# A minibinder against the Streptomyces nitrite reductase (NADH) small subunit

The starting design is a 76-residue minibinder that lays its N-terminal loop along a strand of its target, the small subunit of Streptomyces nitrite reductase (NADH), and rests helices 3 and 5 on a largely nonpolar surface. All structures and outcomes here are model predictions, and experiments might show otherwise.

Target sequence: MSTPARKSRKVTAMTTMTPASAAPVDPADSTADWSAVCPLDVLPVEHGRAALLPDGSAVALFRLHTGEVYAVGNLDPFSGAPVICHGIVGDRDGVPVVTGPLGKEVFELATGRCLDDETARLPVHDVRLTGRVIEVSARRNTVETLVG

Starting design: GVEIIPEPEEFSIKELERTAREKGVEEAFRLAVRDMREAGLSEEQIKMLLVGFLFSSPEFAKNLHKGVRKVLKYLQ

Co-folded model of the target and the binder:
Amino acid sequence: MSTPARKSRKVTAMTTMTPASAAPVDPADSTADWSAVCPLDVLPVEHGRAALLPDGSAVALFRLHTGEVYAVGNLDPFSGAPVICHGIVGDRDGVPVVTGPLGKEVFELATGRCLDDETARLPVHDVRLTGRVIEVSARRNTVETLVG
Amino acid sequence: GVEIIPEPEEFSIKELERTAREKGVEEAFRLAVRDMREAGLSEEQIKMLLVGFLFSSPEFAKNLHKGVRKVLKYLQ
């Protein structure tokens, strides 16, 4: 049994009760929009791959030497082109980033924040491993606030 | 469904480069788009595959911004 402390796919406090008059609630809410994208071994370390999610979203997947996998929007907000997967992975003081291949703008992989322009951001998708398969959520995590 | 975008094959890159030298870049892209449509690919898949060719070809990489603009303008 896996016991990782990954709280993002479930809020275990949500399992405290089932109201008598309500349908059961999925406490993780992770089953609605997850898509199996590819096996982990198809994604070379420090190499980006693009995928289209069922809702038409283009995502760029990156696998780091640390074993982390990130999924961000593939659309470069500066050029309007789906090129982020061709960017160069790196870090800034240990924070994983990708450098866009056209304008060389730098984006944090965990947040999507652009280090060169605070008004620009990549959408960030939750990623999980089910067995050896990378799954990506269509739901954009925490970066939804960029519109608010 | 989910579609991972395949990496361009070496022979396909060379064919695109040859066609571009013989018939011009715009015609080479138009023919490639036609072939991809006949193979059943969606417009978004085609766009991302063409972008992949640009980044994988040494000749196109010299003028990457120009090539990307052509892809973005919806090749005919």

Binder E3 and I5 form backbone hydrogen bonds with target L52 and A50, respectively. Helix 3 reaches from target L52 across P82 to P101, and helix 5 meets target A81 and L102. Each variant is made from, and compared with, the best design so far, called the parent. Mutations always refer to the binder.

## 1. V2M/V51T/L72M

Binder V2 lies against target S35, V37 and P54, V51 against target P82, and L72 against target A81. The variant ranks far worse and cannot be placed reliably on the target. No single mutation can be blamed, though threonine brings a hydroxyl to a nonpolar contact.

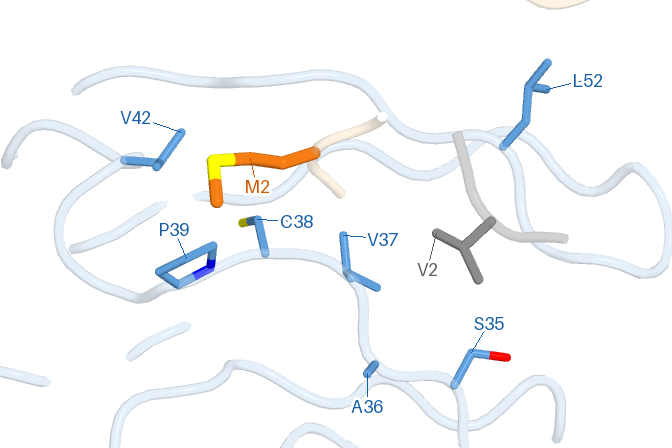
V2M overlaid on the parent's pose, with the old side chain gray, the new one orange and target residues, including S35 and V37, blue. The close-ups each come from a single predicted structure, whose polar contacts are dashed; a bond that most other predictions lack is treated as absent in the text.

## 2. V51K

Lysine replaces the helix 3 valine that touches target P82. Binding is predicted to be much weaker, and no dependable pose emerges. A long, charged side chain probably fits poorly against this nonpolar loop.

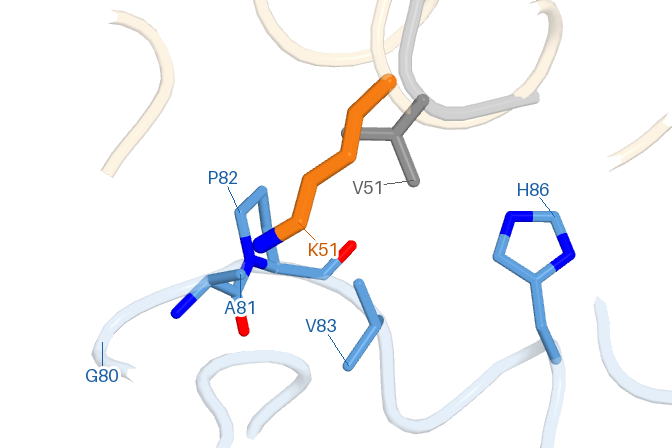
V51K overlaid on the parent's pose, near target P82, V83 and H86.

## 3. I5Q

Binder I5 hydrogen-bonds through its backbone to target R49 and A50 and packs against target A50 and L52. The variant underperforms badly in silico, leaving its placement uncertain. Glutamine could make the same backbone bonds, so the likely loss is isoleucine's hydrophobic, strand-favoring side chain.

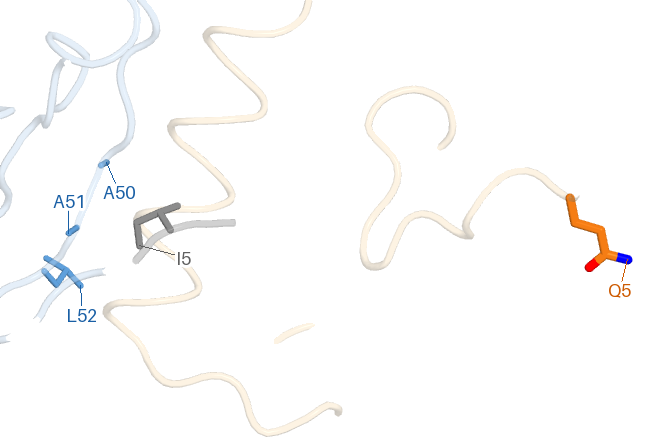
I5Q overlaid on the parent's pose, beside target A50, A51 and L52.

## 4. F55L

The ring of binder F55, on helix 3, contacts target V83, H86 and P101. With leucine there, the design ranks far worse and has no well-defined pose. Hydrophobicity alone seems insufficient without the ring's size or flat shape.

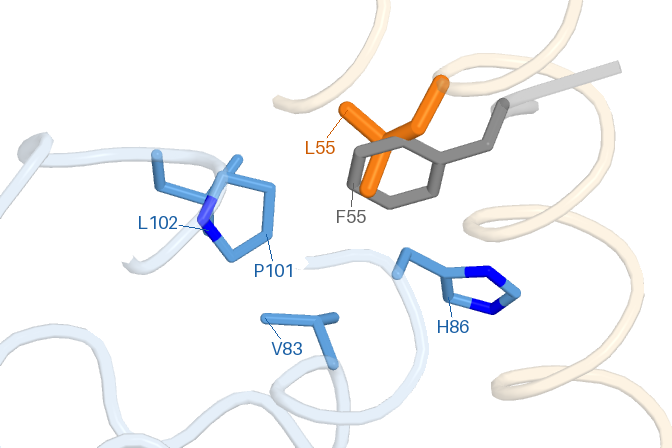
F55L among target V83, H86, P101 and L102.

## 5. G1E

The binder's first residue only grazes target L52, L53 and P54. Glutamate here is predicted to impair binding. It still brushes target L52 and P54, and such marginal contacts do not explain the decline.

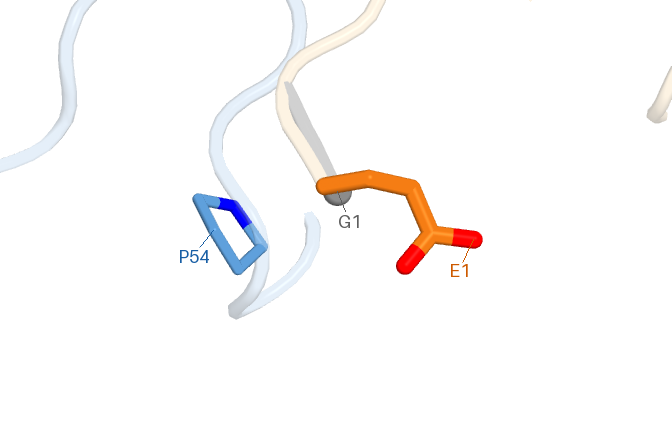
G1E next to target P54.

## 6. I5R

Arginine replaces the isoleucine resting on target A50 and L52. The variant is predicted to bind far more weakly, and its position on the target is unresolved. Together with I5Q, this suggests that long polar side chains suit the site poorly, whether charged or neutral.

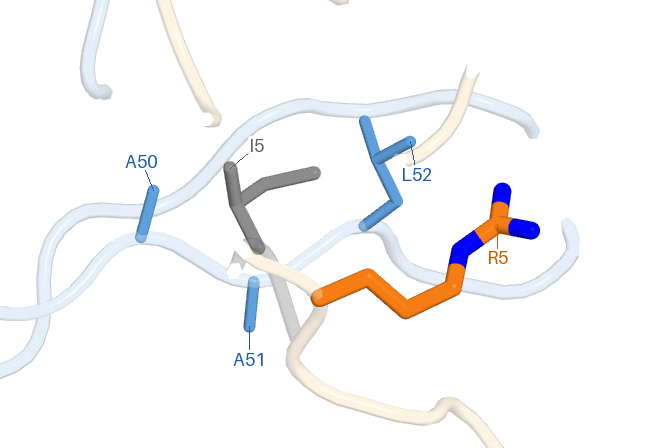
I5R beside target A50, A51 and L52.

## 7. F55A

Alanine removes the ring that meets target V83, H86 and P101. This variant ranks far below the parent, with no trustworthy pose. As with leucine, the smaller side chain probably leaves the site underfilled.

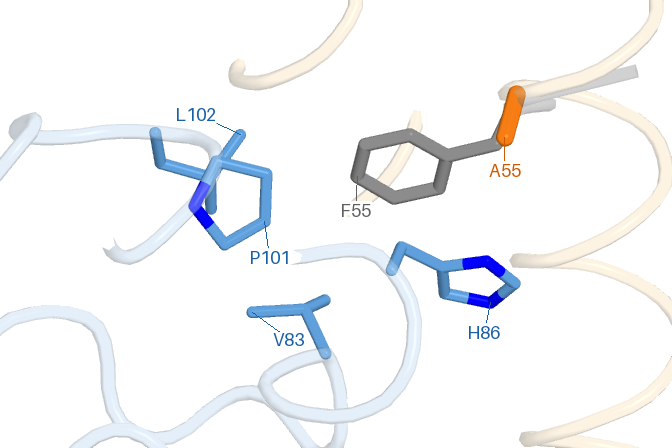
F55A overlaid on the parent's pose, near target V83, H86 and P101.

## 8. E3D/E7Q/F55Y

Binder E3 pairs its backbone with target L52, E7 forms a salt bridge with target R49, and F55 sits against target V83, H86 and P101. These conservative mutations are predicted to impair binding severely. The complex is too uncertain to read, so the lost charge, the added hydroxyl and aspartate's low strand propensity all remain possible causes.

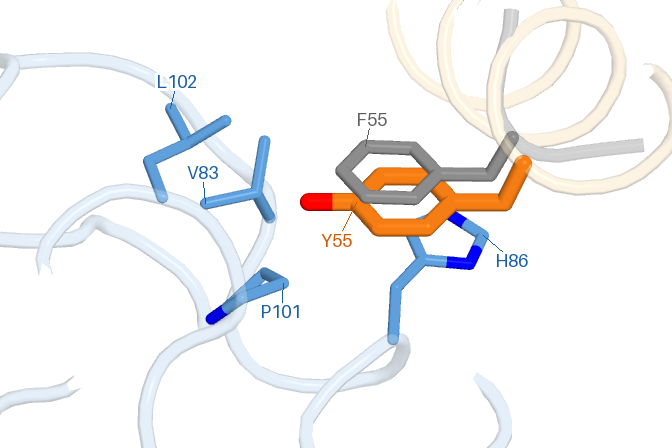
F55Y overlaid on the parent's pose, near target V83, H86 and P101.

## 9. E3L/E7D/Q45S

In the parent, E3 bonds to the backbone of target L52, Q45 skims that same residue, and E7 pairs with target R49. The variant ranks far worse and yields no reliable pose. Aspartate may be too short for the salt bridge, but its effect is not isolated.

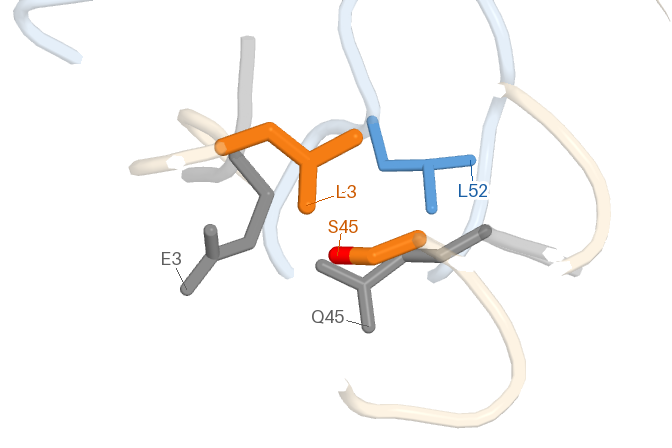
E3L/Q45S overlaid on the parent's pose, with target L52.

## 10. V2A/E44Q/L72I

Binder V2 contacts target S35, V37 and P54, while E44 and L72 touch target L52 and A81, respectively. The combination underperforms in silico. Binder Q44 and I72 keep those contacts, and Q44 adds a hydrogen bond to the backbone of target G56. Binder A2 now meets target V37 and L53, and its smaller surface may cost more than the new bond returns.

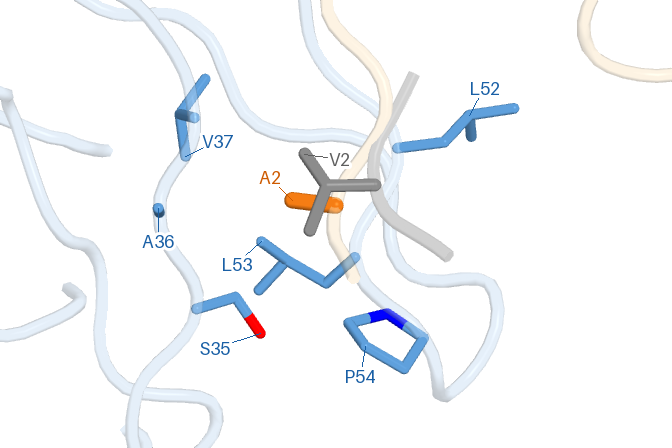
V2A near target S35, V37, L53 and P54.

## 11. E7Q

This mutation neutralizes the glutamate that lies along target R49 and forms a salt bridge with it. Predicted binding is much weaker. Binder Q7 still touches the arginine but loses the salt bridge, which points to the charge as the important feature.

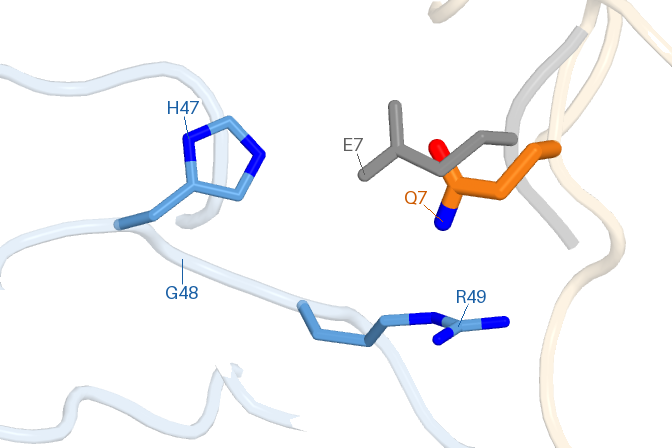
E7Q beside target H47, G48 and R49.

## 12. E44L

Binder E44, on helix 3, leans on target L52. The leucine variant ranks about the same, and the parent is kept. Leucine makes the same contact, suggesting that this position needs modest packing more than a charge.

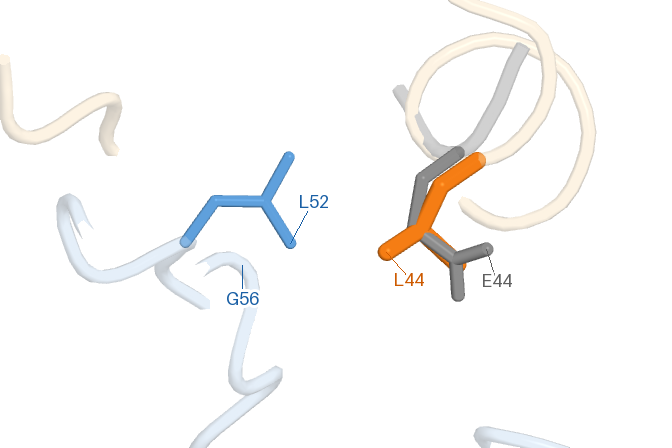
E44L near target L52 and G56.

## 13. G67L

Binder G67 lies in helix 5 and has no lasting contact with the target. The variant ranks better and becomes the parent. Leucine makes no persistent contact either, so the benefit may be indirect: replacing a flexible glycine could steady the helix that faces target L102.

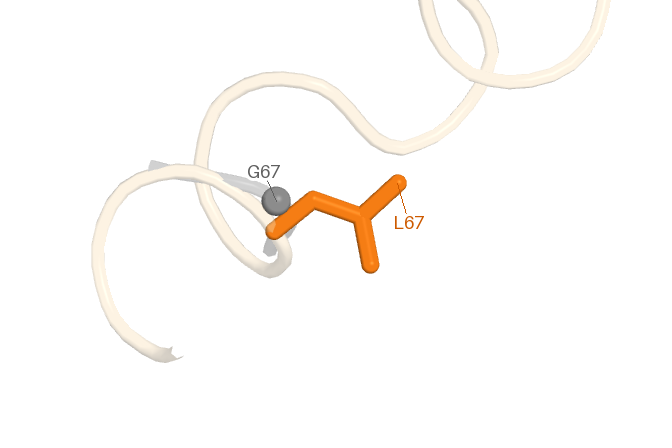
G67L, with no target residue close enough to be drawn.

## 14. T19I

In helix 1, binder T19 does not consistently touch the target. Isoleucine is predicted to improve binding and is carried forward with G67L. The pose shifts, binder I19 grazes target K7, and binder M36 gains a contact with target V11. The gain may owe more to this repositioning than to the isoleucine's own faint contact.

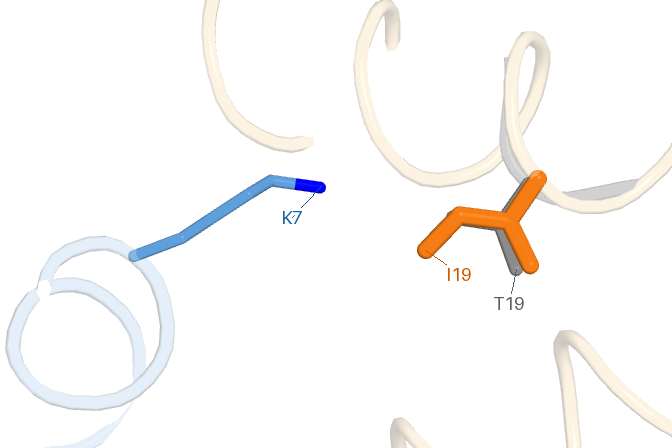
T19I near target K7, with the earlier binder overlaid on the new pose.

## 15. S12T/I19T/Q45E

Binder S12 and I19 lightly touch target K10 and K7, respectively, and Q45 now rests on target L52. The variant ranks worse. In an altered pose, both helix 1 contacts fade, while binder E45 stays on target L52. Undoing T19I plausibly contributes, although the other mutations may too.

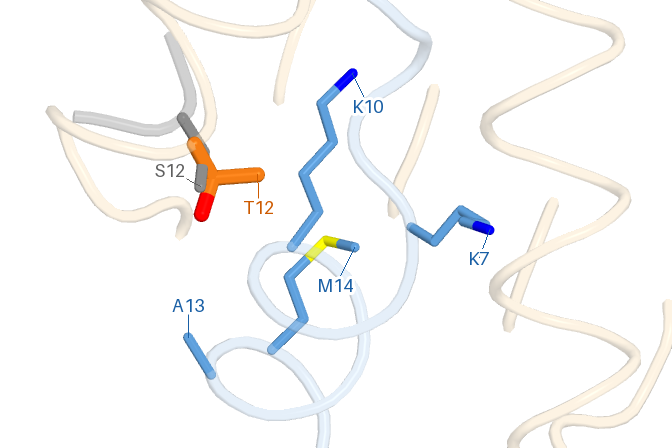
S12T near target K7, K10, A13 and M14.

## 16. L31K

Binder L31, in helix 2, has no regular partner on the target. Lysine here is predicted to impair binding greatly. It finds no partner either, but the binder moves and its M36 leaves target V11. A charge in place of leucine may disturb the binder's own packing.

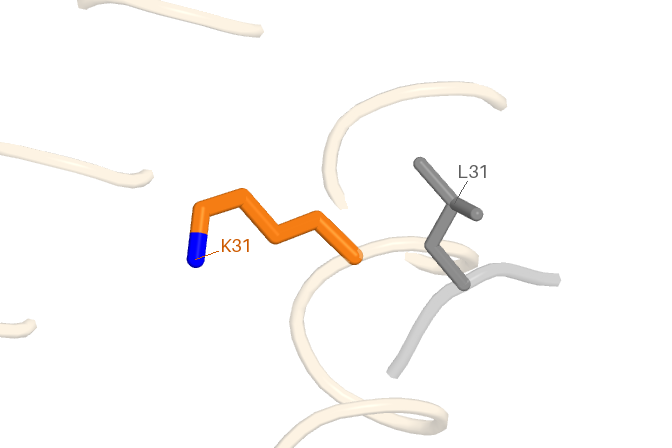
L31K, with no target residue near enough to appear.

## 17. E44W

Tryptophan replaces the glutamate lying against target L52. The variant underperforms by a wide margin in silico. The ring covers target A50, A51 and L52, and in the shifted pose binder E3 and L72 gain packing on target L52 and P82. However, binder I5, E7 and M48 lose their packing on target A50, R49 and L52, respectively. Since leucine is tolerated here, bulk that displaces neighbors is the likely problem.

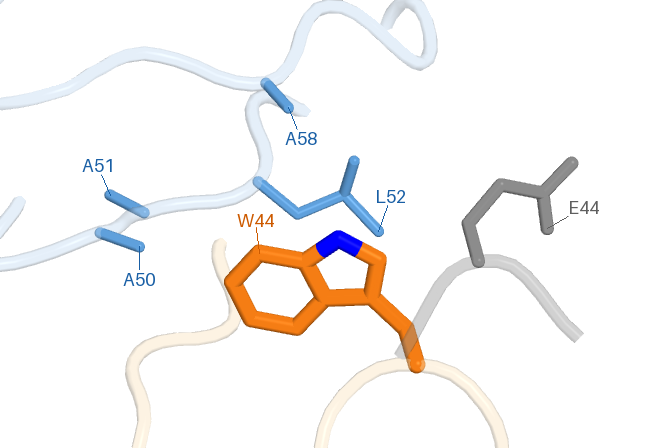
E44W beside target A50, A51, L52 and A58.

## 18. Q45E/G52S/L64I

Binder Q45 contacts target L52, binder G52 just reaches target H86, and binder L64 sits on target L102. The variant outperforms the parent in silico and replaces it. As the pose shifts, binder S52 hydrogen-bonds to target H86, I64 stays on target L102, E45 only skims target L52, and M36 leaves target V11. The serine–histidine bond is a plausible source of the gain, but no variant tests it alone.

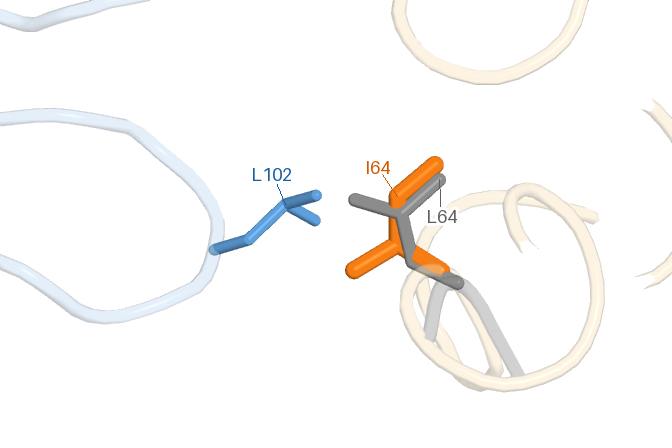
L64I next to target L102.

## 19. I5V/E45R/V68A

Binder I5 packs against target A50 and bonds through its backbone to target R49 and A50; E45 brushes target L52, and V68 contacts target L102. The result ranks far worse. The mutated positions keep their contacts, but the binder moves, bringing its V51 onto target P82 and V83 and breaking the bond from its S52 to target H86. Smaller side chains at positions 5 and 68 may loosen the fit, though the charge reversal could also matter.

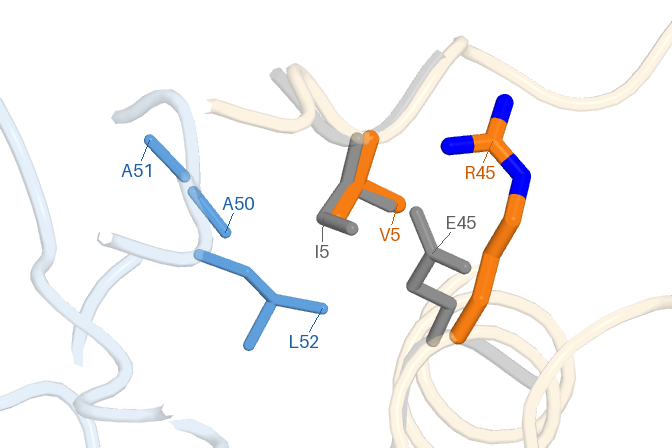
I5V/E45R near target A50, A51 and L52.

## The final design

The best design is variant 18, which carries T19I/Q45E/G52S/L64I/G67L and ranks far better than the start.

Final sequence: GVEIIPEPEEFSIKELERIAREKGVEEAFRLAVRDMREAGLSEEEIKMLLVSFLFSSPEFAKNIHKLVRKVLKYLQ

Its confidently predicted interface retains most of the starting contacts and adds the hydrogen bond to target H86. It also engages the target's N-terminus: binder P6 and E9 lie against target R6, with E9 forming a salt bridge, and binder E15 touches target M1.

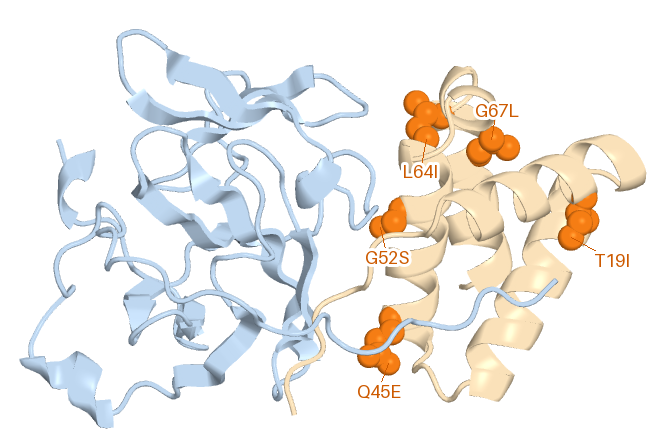
The final complex, with the target pale blue, the binder pale orange and side chains that differ from the start as orange spheres.

## What this target wants from a binder

The predictions favor an extended binder loop paired with the target strand from R49 to L52, with a branched hydrophobic residue, preferably isoleucine, at position 5 and glutamate at position 7 to meet target R49. On helix 3 they favor phenylalanine at position 55, against target V83, H86 and P101. Binder V2, I4, M48, I64, V68 and L72 supply further nonpolar packing, and H65 bonds to the backbone of target L102. Serine at binder position 52 appears to suit target H86, although it arrives with other mutations. Leucine at 67 and isoleucine at 19 improve predicted binding with little or no direct contact.

The predictions disfavor long polar residues at binder position 5, loss of the charge at 7, smaller side chains at 55, lysine at 31 or 51, and glutamate at 1. Position 44 accepts glutamate or leucine, but tryptophan is best avoided, since its added contacts appear to come at the expense of its neighbors'.